Scientist: The target is a phage tail collar domain-containing protein from Alphaproteobacteria.

Target sequence: MTNAIIRAAALALALGAFPGAPASAQEDYLGKVITVAANFCPRGTLPADGRLLPIAQYTALFSLLGTQYGGDGRTTFSLPDLAGATASANGRALKHCVVGEGIYPSRS

Starting nanobody, numbered sequentially rather than by an antibody scheme: QLQLVESGGGLVQAGGSLRLSCTASGSSYLLGWFRQGPGKEREFVAVISDDGSRIYYVDSVKGRFTISRDNAKNTLYLQMNSLKSEDTAVYYCAAINPRTGAIDYWGKGTRVTVSS

Backbone model:
């Protein structure tokens, strides 16, 4: 009885010193497309606006996307351009972002 | 700490074959090949994931080049067949961080010259 209460209280105090929780929530797969209500893409993600990216700087992402959205496949590749496919439930265009830093997915 | 050492470069006639090797001591990195031709930027050639399940090639080498890795030997390979003069370059092994997508380590490079 007392040990369970002490463990719960210790976990609560440890959660007060649990600074990793927001950082540990960043477990998205590299190349995932996310939709956000904010007018900017979160850190570690890139706007899905068709921009060219250098392969040498984004080689892991390139290994997933290739040139299916553009680029020369030698030094550059493109992100998808989702502005025309943006969901709009209330007449508001949501922002689409591509995860540029994350877990490298395996093919099943 | 990862060290990358390439070997297997040389002079070969057009239409010939060459096999490059890169020792990349026991890592969970993606491994890849880049190349830099005379007067050109360093360009992507091929990449392979740590378990070999994901492989991608630049279009100009598809069907001619084969990337592979032997994790037991800590070795990355590039089998290059049907070589063309356009393949003349210094070839670099690279270790790509799977989380950031950036290249954390480059090899010293090995020169490949394709003559006609």

Colleague: All structures and outcomes here are computed predictions, not measurements.

Scientist: Would you keep the nanobody's P98K variant or drop it?

Colleague: Keep it; predicted binding improves. Proline and lysine both rest against Y104, in a loop of the target, but the neighboring binder residue R99 now reaches target E27. Removing proline's backbone constraint may let the binder's loop settle more comfortably. This variant becomes the template, the design on which the next mutation is made.

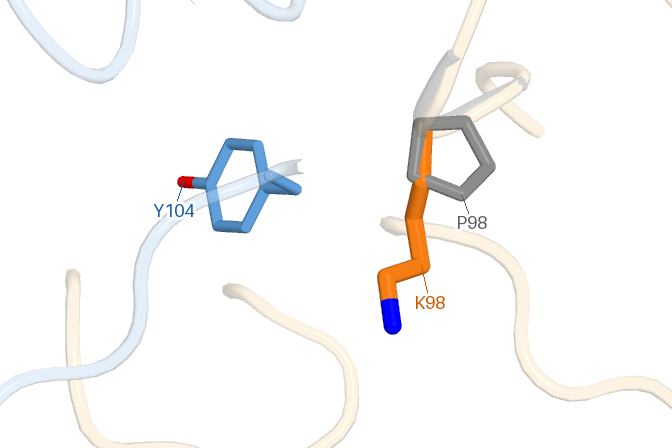
P98K beside target Y104, with the old side chain in gray, the new one in orange and the target in blue. These views use one predicted model apiece and draw its polar contacts as dashes; a bond that most other predictions lack is treated as absent in the text.

Scientist: Tell me whether K98W raises, lowers or preserves binding.

Colleague: It lowers predicted binding sharply. Lysine lies against target Y104, whereas the tryptophan variant cannot be placed reliably on the target. A broad, rigid ring system may not fit where a flexible chain does, though there are no dependable contacts to confirm that. K98 stays.

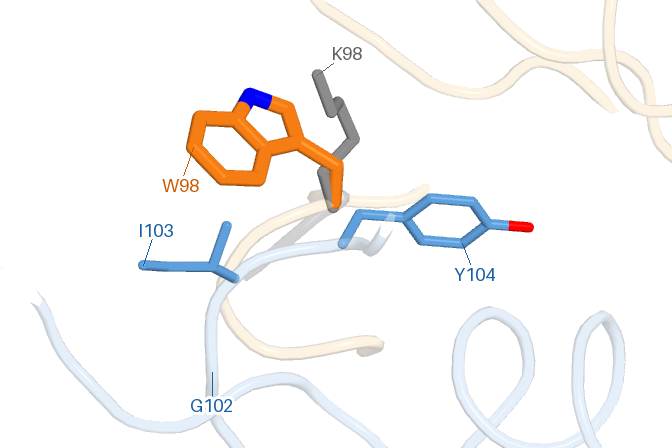
K98W with target G102, I103 and Y104.

Scientist: Consider S49R. What does it do to binding?

Colleague: It lowers it, in the prediction. Arginine keeps serine's contact with target Y104 and adds a hydrogen bond to the backbone of target P105, while binder T100 meets target E101. However, binder Y56 loses its hydrogen bond to the backbone of target T67. Accommodating the long side chain may shift the interface at a cost the new contacts don't repay. S49 stays.

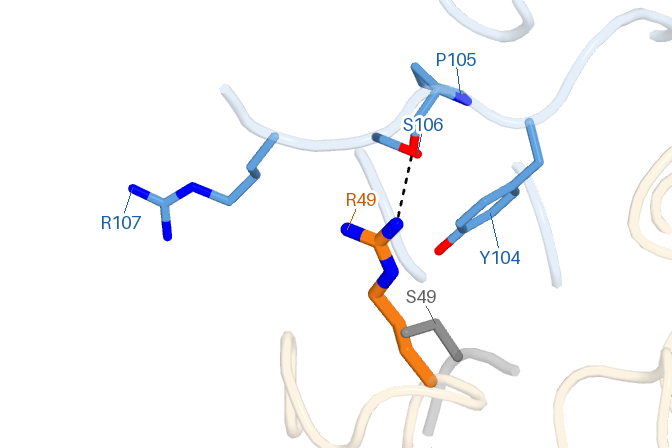
S49R with target Y104, P105, S106 and R107.

Scientist: Could L30F give the binder a tighter hold?

Colleague: No, a looser hold is predicted. Leucine spans target A60, in a helix, and target Y104; phenylalanine touches only Y104. Binder V47 shifts from target S63 to T59, binder S49 leaves Y104, and binder Y56 loses its bond to target T67. The larger ring seems to unsettle its neighbors, so the template retains L30.

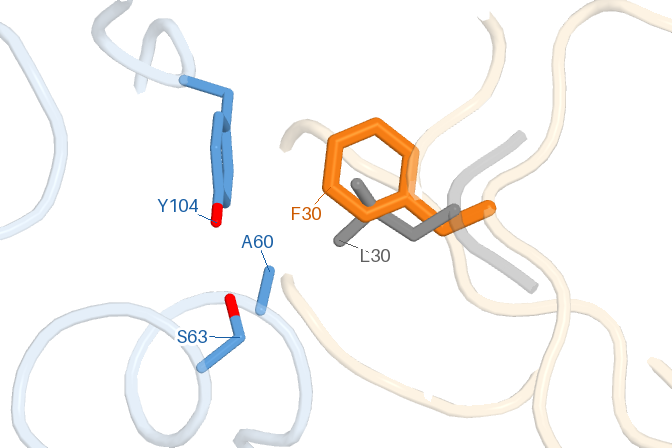
L30F with target A60, S63 and Y104.

Scientist: Would you keep S49F or drop it?

Colleague: Drop it; predicted binding suffers badly. Serine sits against target Y104, and although two aromatic rings can stack, phenylalanine here yields no trustworthy arrangement of the complex. Together with S49R, this suggests that position 49 has little room for a large side chain.

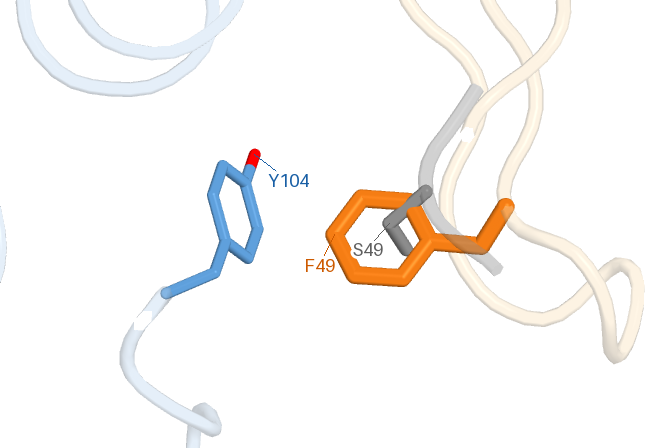
S49F beside target Y104.

Scientist: Does G101S raise, lower or preserve binding?

Colleague: It raises predicted binding. Glycine offers a backbone-to-backbone hydrogen bond with target T59. Serine keeps that, nestles against target Y58 and A60, and hydrogen-bonds to the backbone of target L61. Its small hydroxyl-bearing side chain appears well suited to the exposed backbone of this helical stretch. The template is now P98K/G101S.

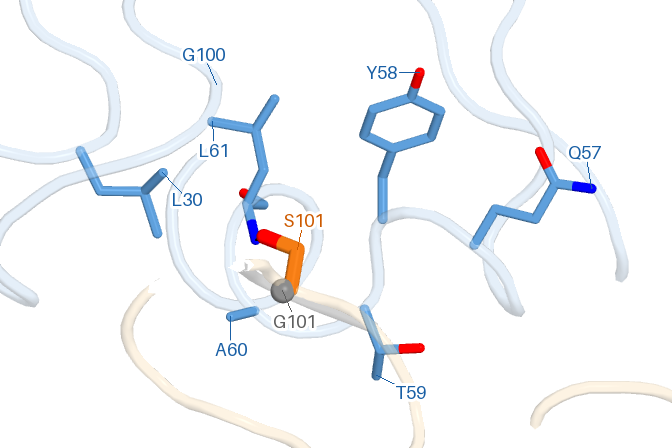
G101S with target residues including Y58, T59, A60 and L61.

Scientist: Consider S101Y. Which way does binding go?

Colleague: Far down, according to the prediction. Serine's close fit against target Y58 through L61 gives way to a complex with no reliable placement. Tyrosine also has a hydroxyl, but carries it at the end of a large ring that probably cannot enter this space. S101 stays.

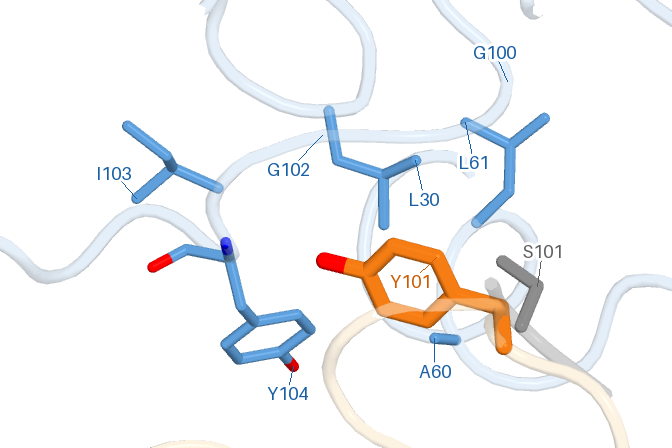
S101Y laid onto the earlier design's pose, with target residues including L30, A60, L61 and Y104.

Scientist: Could A102R tighten the hold on the target?

Colleague: Yes, a tighter hold is predicted. Alanine only grazes target Q57, while arginine reaches target E101 and forms a salt bridge. Binder S101 also gains a hydrogen bond to the backbone of target A60. The benefit could come from positive charge near an acidic residue, from better seating of the loop, or from both. The template becomes P98K/G101S/A102R.

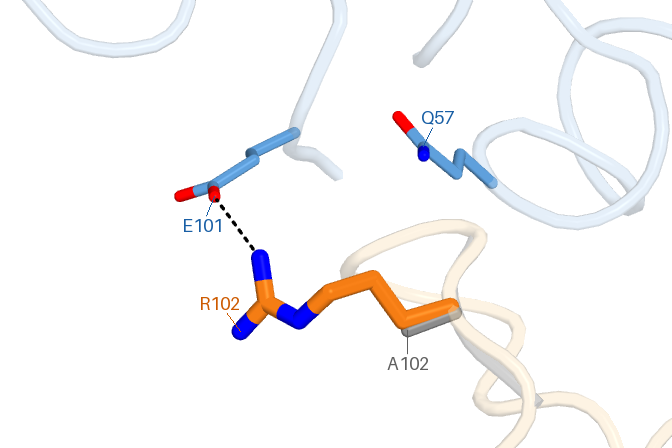
A102R with target Q57 and E101.

Scientist: On that template, would you keep or drop the reversion S101G?

Colleague: Drop it; computed binding suffers greatly. Glycine retains the backbone bond with target T59 but gives up serine's contacts with target Y58 and A60 and its hydrogen bonds to the A60 and L61 backbone. Binder R102 also loses its salt bridge to target E101, and a new contact between binder R54 and target Y104 doesn't compensate. Serine appears to anchor this part of the loop.

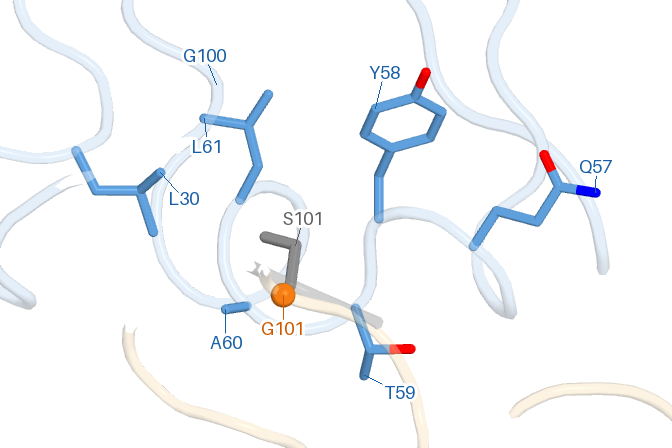
S101G with target residues including Y58, T59, A60 and L61.

Scientist: Tell me whether R99Y raises, lowers or preserves binding.

Colleague: It roughly preserves predicted binding. Arginine's salt bridge to target E27 goes, as does the one from binder R102 to target E101. In exchange, tyrosine lies against target E101 and G102, and the backbone-to-backbone bond with G102 survives. The new packing may offset the lost charge pairs, or the backbone bond may be what matters most. The template keeps R99.

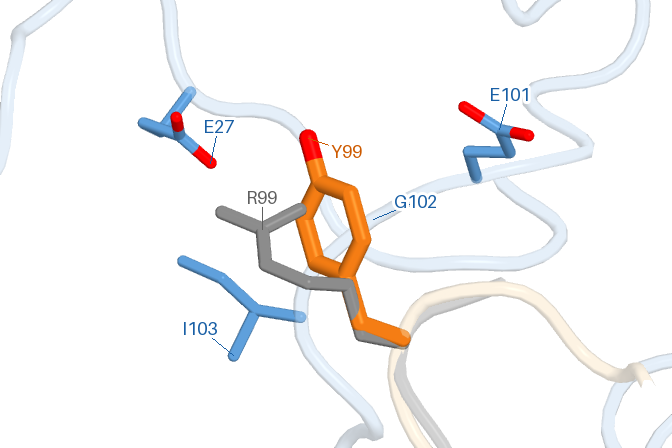
R99Y with target E27, E101, G102 and I103.

Scientist: Consider I96L. Does it raise, lower or preserve binding?

Colleague: It lowers modelled binding by a wide margin. Isoleucine touches target T59 and A60, but leucine reaches only T59. Binder S101 loses its bond to the A60 backbone and binder R102 its salt bridge, although binder R54 gains contact with target R107. The two side chains are the same size, so shape is the likely cause: isoleucine branches next to the backbone, which may brace the loop against the helix. I96 stays.

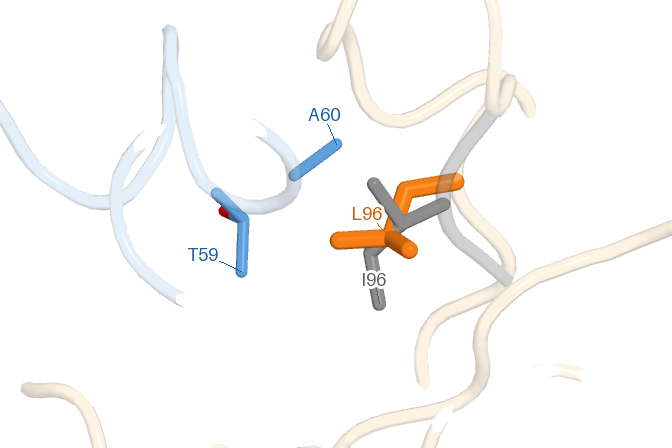
I96L with target T59 and A60.

Scientist: Could R102K give a tighter hold?

Colleague: No, the predicted hold stays similar. Lysine merely brushes target Q57 and makes no salt bridge with target E101. That bridge is therefore unlikely to be the whole reason arginine beats alanine; a long, positively charged side chain may be enough. The template keeps R102.

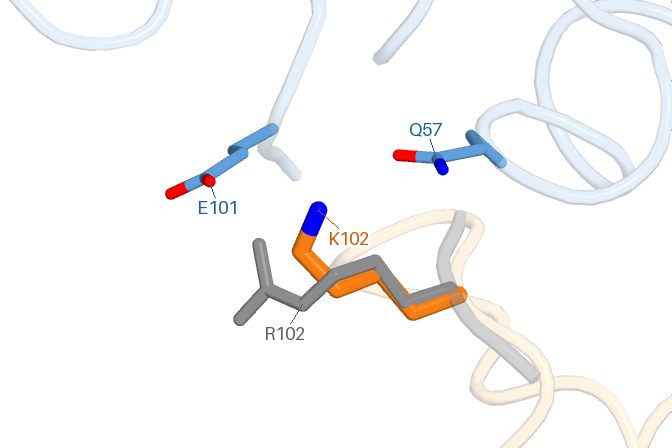
R102K with target Q57 and E101.

Scientist: Is V47E a variant to keep or to drop?

Colleague: Drop it; binding is expected to suffer severely. Valine rests against S63 in the target's helical stretch, and with glutamate no credible bound arrangement emerges. A plausible reason is that the interface would bury a charge, stripping away its water without supplying a partner.

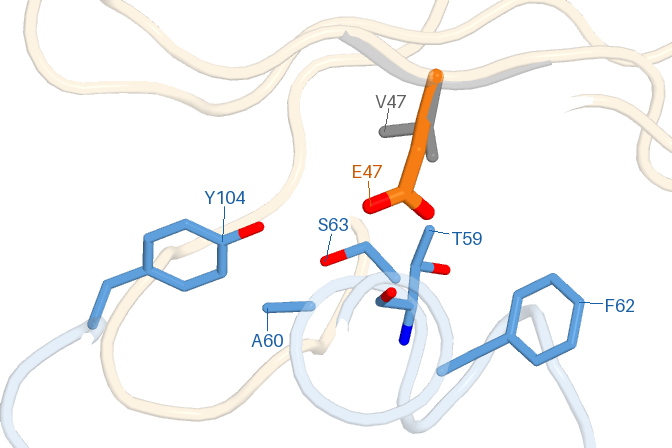
V47E laid onto the earlier design's pose, with target T59, A60, F62, S63 and Y104.

Scientist: Does S101D raise, lower or preserve binding?

Colleague: It lowers predicted binding steeply. Like serine, aspartate touches target Y58 and A60 and hydrogen-bonds to the backbone of T59, A60 and L61, so the local contacts don't explain the drop. Elsewhere, binder V47 gains target T59, but binder I96 loses target A60 and binder R102 loses its salt bridge. A partly buried negative charge, not far from target E101, may be the cost. S101 stays.

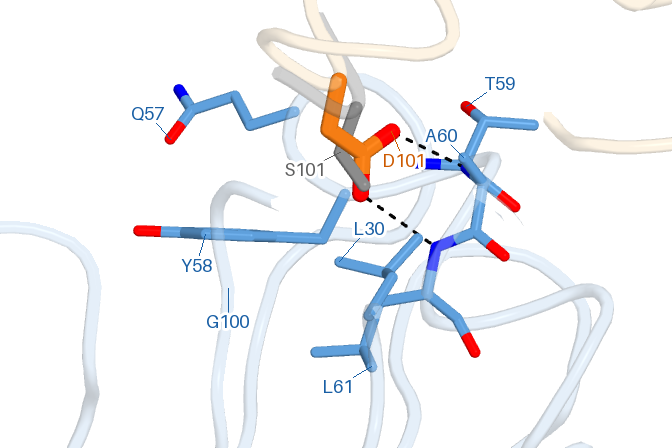
S101D with target residues including Y58, T59, A60 and L61.

Scientist: Consider R54E. How does binding respond?

Colleague: It is predicted to stay about the same. Arginine sits near the like charge of target R107, but it also touches target L64 and hydrogen-bonds to the backbone of S63 and L64. Glutamate trades these for contacts with target Y104 and R107, including a salt bridge to R107, while binder R102 loses its own bridge. Gains and losses seem to cancel, and R54 stays.

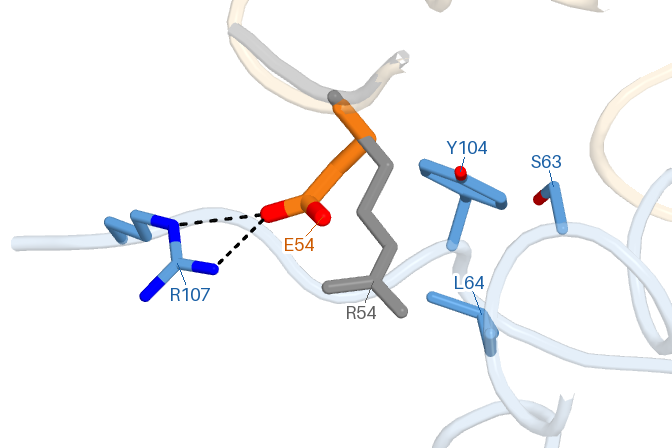
R54E with target S63, L64, Y104 and R107.

Scientist: Could the binder mutation I103L tighten the hold?

Colleague: No, a much looser hold is predicted. Isoleucine sits against target A56, which leucine scarcely reaches. Binder R54 gains contact with target Y104, but binder K98 loses it, binder E41 leaves target T75, and binder R99 loses its backbone bond to target G102. Such scattered losses suggest that isoleucine's shape helps set the angle of the whole binder. The mutation is dropped.

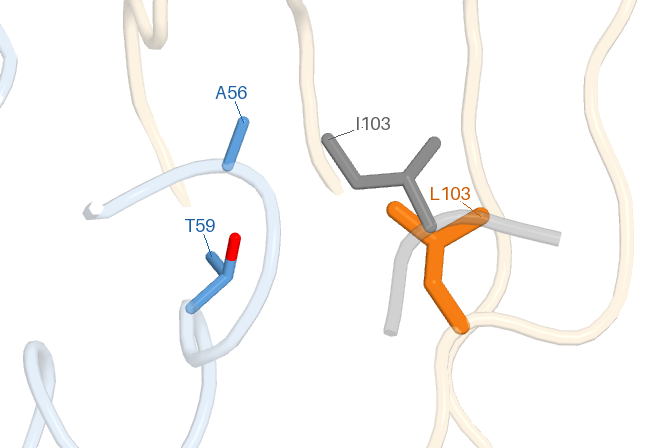
Binder I103L with target A56 and T59.

Scientist: Which design comes out best overall?

Colleague: P98K/G101S/A102R, whose predicted binding is far better than that of the starting nanobody, with a confidently modelled interface.

Its sequence: QLQLVESGGGLVQAGGSLRLSCTASGSSYLLGWFRQGPGKEREFVAVISDDGSRIYYVDSVKGRFTISRDNAKNTLYLQMNSLKSEDTAVYYCAAINKRTSRIDYWGKGTRVTVSS

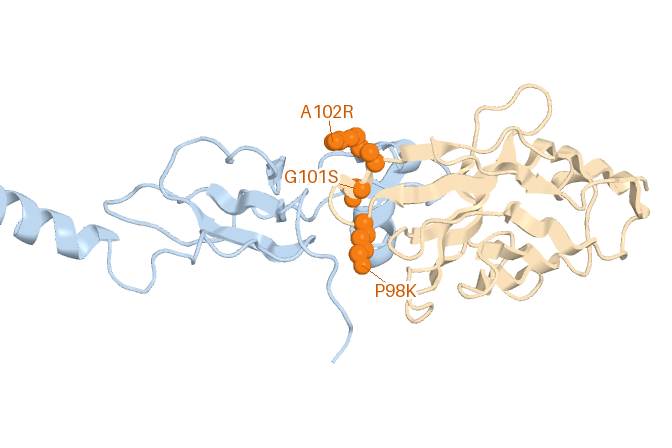
The whole final complex, with the target in pale blue, the binder in pale orange and the P98K/G101S/A102R side chains as orange spheres.

Scientist: So what does this target want from a binder?

Colleague: The predictions favor a close fit along the target's largely helical stretch from I55 to L64, with further contacts on its loop from E101 to Y104. At binder position 101 they favor serine, which is small, uncharged and able to bond to the target's backbone; glycine, tyrosine and aspartate all fare much worse. Binder positions 96 and 103 favor isoleucine, with even leucine a poor substitute.

Around target Y104, they favor lysine at binder position 98, leucine at 30 and serine at 49. Position 102 does well with arginine or lysine, while 99 tolerates tyrosine and 54 tolerates glutamate. Binder F34, F44 and Y56 add aromatic contacts with the helical stretch, and binder E43 pairs with target R74, though no variant tests their importance.

The predictions argue against aromatic rings at binder positions 30, 49, 98 and 101, arginine at 49, and negative charge at 47 or 101. On this surface, matching the shape and satisfying the backbone appear to matter more than any single salt bridge.